# A nanobody against a halobacterial output domain-containing protein

The target is a halobacterial output domain-containing protein.

Target sequence: MSDGPGRSRDATPISVALPEAVAAAKGVDVLSLPPLSTEVDLEALDDLVESSGDELRISFDIRGLRIEVAGDGSVRVE

Starting nanobody, numbered sequentially along the chain: QVQLVESGGGLVQAGGSLRLSCAASGSIFNLYYMGWYRQAPGKQRELVATILSNGIEAYADSVKGRFTISRDNAKNTVYLQMNSLKPEDTAVYYCRHSTRRGGSIYDYWGQGTQVTVSS

All structures and binding outcomes described here come from computational prediction, not from measurement.

## Around the target's L45 and L48

The binder's T50, in CDR2, rests against the target's L48. What happens when the first trial makes it a tryptophan, T50W? Predicted binding is reduced relative to the starting design, which is our reference. The variant cannot be placed reliably on the target, so its contacts are unknown. A plausible inference is that the indole ring needs more room than threonine leaves.

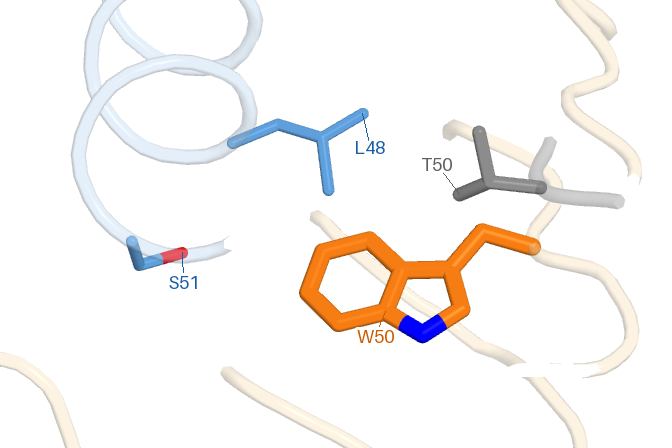
The T50W substitution near target L48 and S51, with the old side chain gray, the new one orange and target residues blue. Dashes in these pictures mark polar contacts in a single prediction; the text counts only contacts that most of the models share.

In CDR1, the binder's Y33 lies against target A44 and L48. How does glutamine fare there, in Y33Q? The predicted effect is negative, and no dependable binding arrangement emerges. Glutamine's flexible, polar side chain probably covers these nonpolar residues less well than a flat ring.

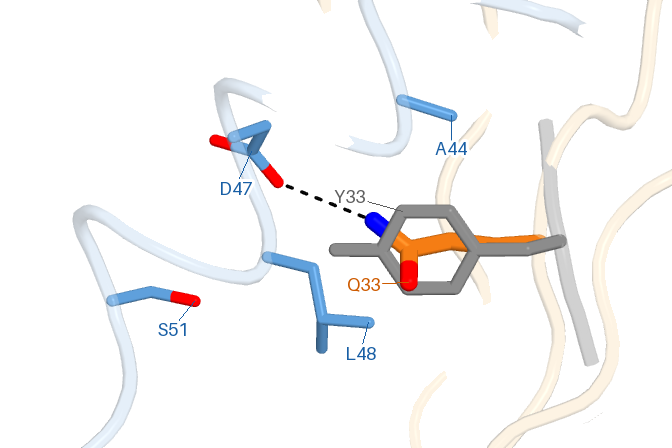
Y33Q beside target A44, D47, L48 and S51.

The binder's A58, in CDR2, touches I58 and F60 on a target strand. What does A58T do? It underperforms in silico by a wide margin, and its position on the target is uncertain. Threonine adds both bulk and a hydroxyl group beside hydrophobic residues, and this trial alone cannot separate the two.

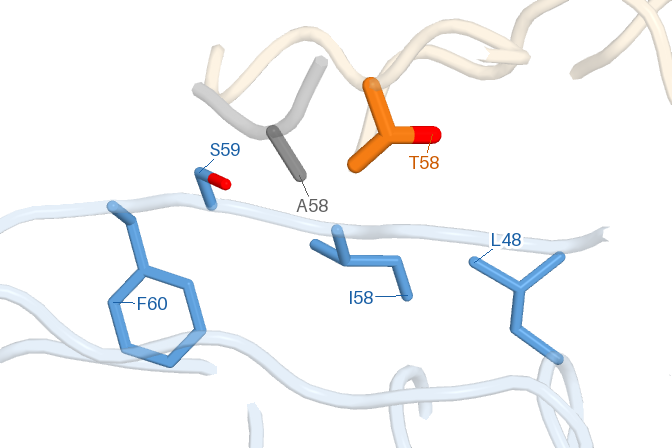
A58T with target L48, I58, S59 and F60.

The binder's L52, also in CDR2, contacts target L45. What follows from L52N, which puts an amide of similar size in its place? Predicted affinity decreases sharply, with no trustworthy model of the complex. An amide pressed against leucine would give up hydrogen bonds to water and get little back, which may account for the loss.

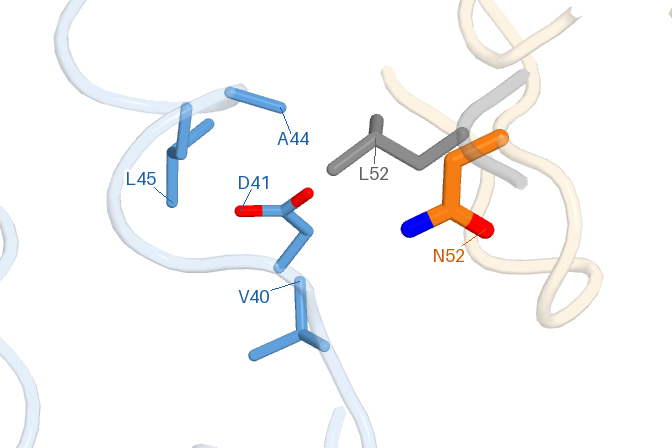
The L52N variant laid onto the earlier design's pose, with target V40, D41, A44 and L45.

Return to the binder's Y33, over target A44 and L48, with the acidic D47 nearby. What is the effect of Y33R? It is computed to be unfavorable, and the binder finds no well-defined placement. Whatever attraction arginine might feel toward D47, it apparently does not make up for the missing ring.

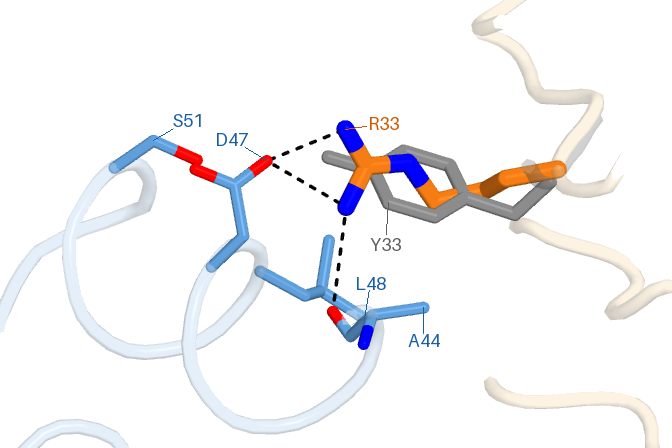
Y33R near target A44, D47, L48 and S51.

And if Y33A trims that same contact with target A44 and L48 down to a methyl group? Predicted binding is again reduced, and the complex is again uncertain. Polar, charged and small replacements have all lost to tyrosine, suggesting that its broad aromatic surface is what matters.

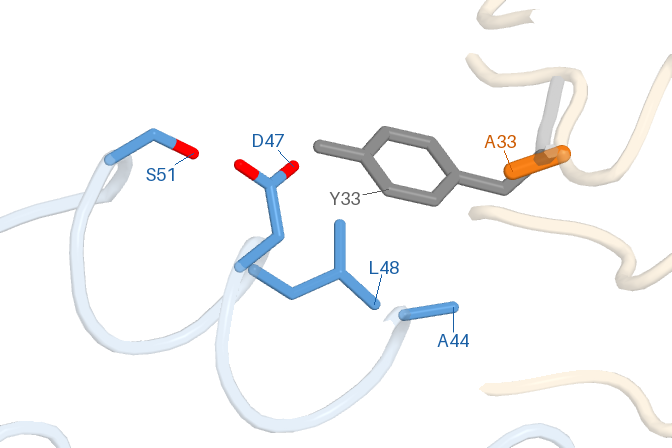
Y33A alongside target A44, D47, L48 and S51.

The binder's R96, in CDR3, forms a hydrogen bond with target S51. What comes of R96T? The predicted effect is negative, and the model gives no reliable contacts to inspect. Threonine can form hydrogen bonds too, but it is probably too short to reach S51. The starting design remains the reference.

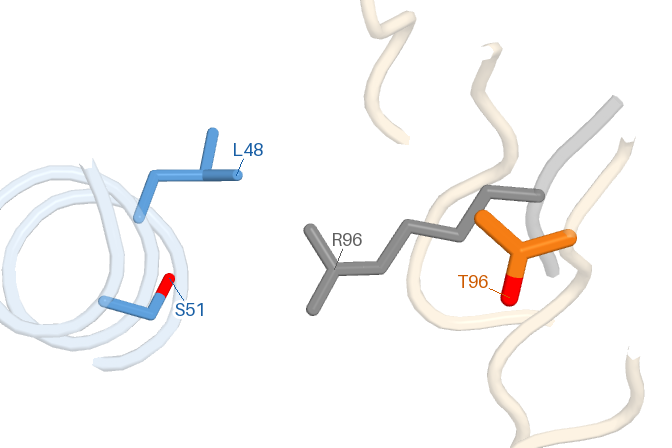
R96T with target L48 and S51.

## From the target's E39 to its helix

The binder's N54, in CDR2, touches target E39 and V40 and hydrogen-bonds to the E39 backbone. How does N54R compare? Predicted binding is improved, and this design becomes the reference. Arginine keeps touching E39 and V40, bonds to the backbone of target S37 instead, and forms a salt bridge with target D41. The binder's Y32 also gains contact with target E43. A long, positive side chain seems well suited to this acidic stretch.

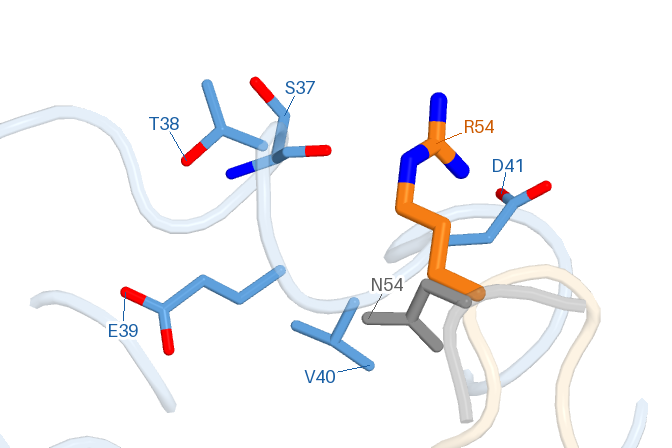
N54R beside target S37, T38, E39, V40 and D41.

What if the binder's T50, next to target L48, becomes a glutamate, T50E? The substitution is computed to be strongly unfavorable, and no convincing complex forms in the model. Burying a carboxylate against leucine is likely to be costly. Together with the tryptophan result, this suggests a site for something compact and uncharged.

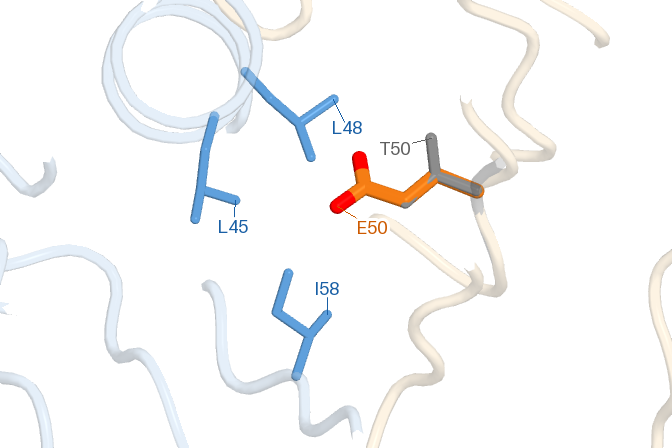
The T50E variant laid onto the earlier design's pose, with target L45, L48 and I58.

In the reference, the binder's Y32 in CDR1 lies along target E43, A44 and D47, hydrogen-bonding to the backbone of E43 and A44. What does Y32R bring? Predicted affinity increases greatly, so the new reference carries Y32R/N54R. Arginine gives up the backbone bonds but still contacts A44 and D47, and it forms a salt bridge with D47. Elsewhere, the binder's I56 reaches target I62, while its R54 loses the S37 bond and the V40 contact. Charge pairing with D47 is the likeliest source of the gain. Notice that arginine had the opposite effect at the binder's position 33, one residue along.

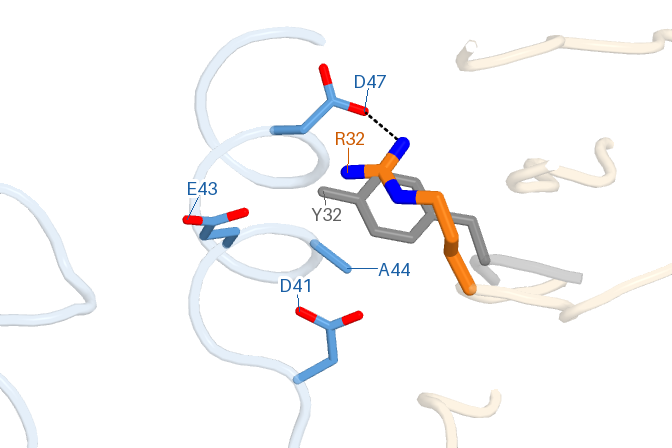
Y32R with target D41, E43, A44 and D47.

The binder's R54 now touches target E39 and bonds to the backbone of target T38. What happens when R54D reverses its charge? The variant falls far behind the reference in silico. Aspartate still touches E39 and finds a hydrogen bond to the backbone of target D41, while the binder's I56 loses target I62. Repulsion from E39 and D41 is the probable cause, consistent with arginine also outperforming neutral asparagine here.

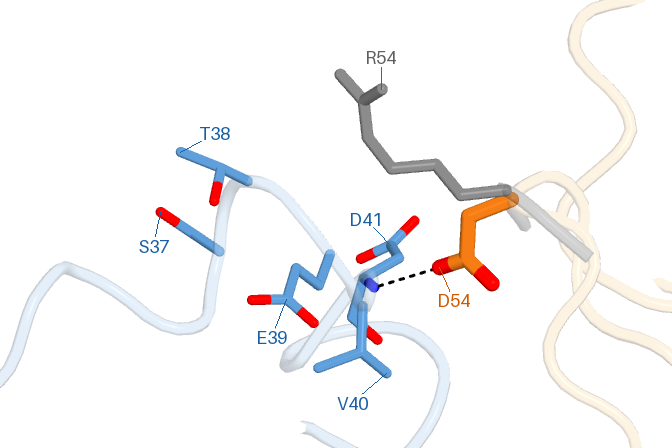
R54D near target S37, T38, E39, V40 and D41.

## The target's strand and the binder's CDR3

The binder's A58 still sits against target I58 and F60. Where does A58I lead? Predicted binding is essentially unchanged, and the reference keeps alanine. Isoleucine touches the same target residues, and the binder's R54 recovers its S37 bond and V40 contact. Against that, the binder's framework loses some contacts: Y37 against target S52, L47 against target I58, and the salt bridge from D61 to target R57. These shifts may roughly cancel. Since isoleucine is larger than threonine and similarly branched, the earlier loss with A58T probably reflects polarity more than size.

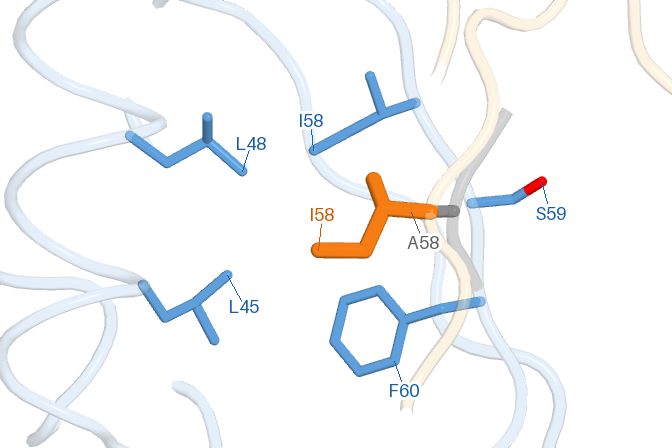
A58I beside target L45, L48, I58, S59 and F60.

The binder's S98, in CDR3, only grazes target D47. What does removing its side chain with S98G do? The predicted effect is negative. Glycine makes no lasting contact with the target, but the binder's R32 leaves target A44 and D47 and pairs with D41 and E43 instead. The binder's S53 also gains a hydrogen bond to D41. Serine may help hold the neighboring loops in a shape that directs R32 toward D47, an indirect role that its own faint contact would not reveal.

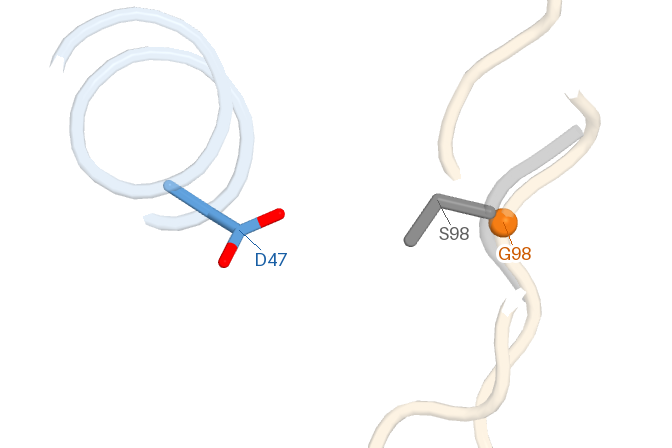
S98G with target D47.

## The target's surface around A44

In the current reference, the binder's L52 only brushes target V40, L45 and L48. How does L52F change matters? It outperforms the reference in silico and is carried forward, giving Y32R/L52F/N54R. The ring settles against target V40, A44, L45 and L48. The binder's Y33 loses a hydrogen bond to target D47 and its A58 loses contact with target I58, while its D107 no longer sits near the like charge of D47. Phenylalanine most likely fills a hydrophobic hollow that leucine left partly empty.

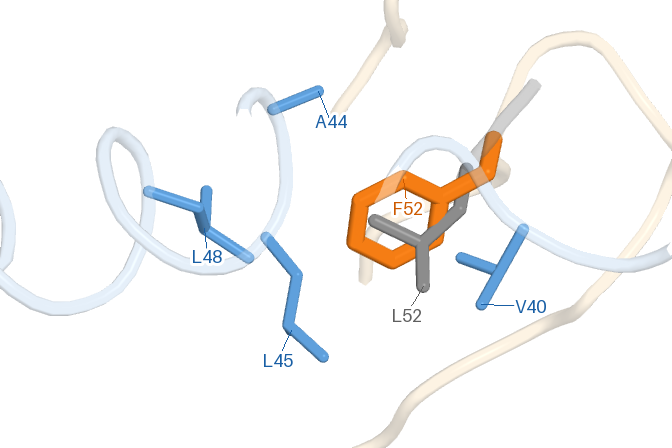
L52F among target V40, A44, L45 and L48.

The binder's R32 contacts target A44 and forms a salt bridge with D47. With phenylalanine now at position 52, what happens if R32Y restores the original tyrosine? Predicted affinity decreases. Tyrosine spreads across target D41, E43, A44 and D47 and regains its backbone bonds. The binder's Y33 also picks up D47, and its R54 bonds to target S37. However, the R32 salt bridge is gone, as is the one between the binder's R100 and target D41. On this acidic surface, charge pairing appears to be worth more than the added neutral contacts.

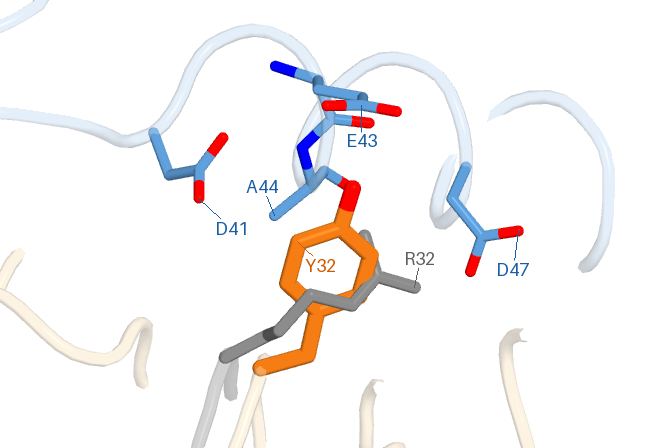
R32Y beside target D41, E43, A44 and D47.

The binder's F52 covers target V40, A44, L45 and L48. What is the result of F52V, which is smaller but still hydrophobic? Predicted binding is greatly reduced, and the reference keeps phenylalanine. Valine reaches only V40 and L45, although the binder's Y33 regains its bond to target D47 and its A58 regains target I58. Read alongside asparagine and leucine, this suggests that the site needs both nonpolar character and bulk.

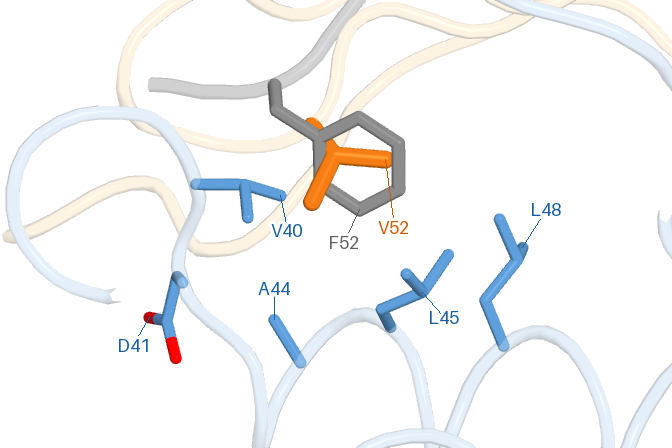
F52V with target V40, D41, A44, L45 and L48.

## The interface as a whole

The best design overall is Y32R/L52F/N54R. Its predicted binding is greatly improved over the start, and its interface is modelled with confidence.

Final sequence: QVQLVESGGGLVQAGGSLRLSCAASGSIFNLRYMGWYRQAPGKQRELVATIFSRGIEAYADSVKGRFTISRDNAKNTVYLQMNSLKPEDTAVYYCRHSTRRGGSIYDYWGQGTQVTVSS

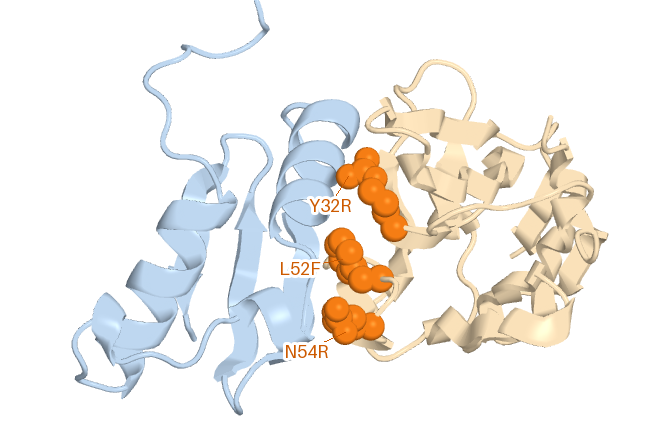
The whole final complex, with the target pale blue, the binder pale orange and the side chains that differ from the start as orange spheres.

So what does this target want from a binder? Over its hydrophobic patch of V40, A44, L45 and L48, the predictions favor a large nonpolar ring at binder position 52, tyrosine at 33 and the compact threonine at 50. Against the target's F60, binder position 58 does best with a nonpolar side chain, and alanine is enough.

Along the acidic rim, the predictions favor positive charge: arginine at binder position 32 for target D47, and at 54 beside target E39. They also favor keeping the binder's R96, which reaches target S51, and its S98, which seems to act indirectly. Other modelled contacts were never tested by substitution, including the binder's R100 with target D41 and E43, its I56 with target V40, F60 and I62, and the backbone bonds from its Y59 and D61 to target S59 and R57.

The predictions argue against acidic residues at binder positions 50 and 54, polar ones at 52 and 58, and a bulky ring at 50. They also disfavor shrinking the side chain at 52 or giving up the ring at 33, even for a positive charge.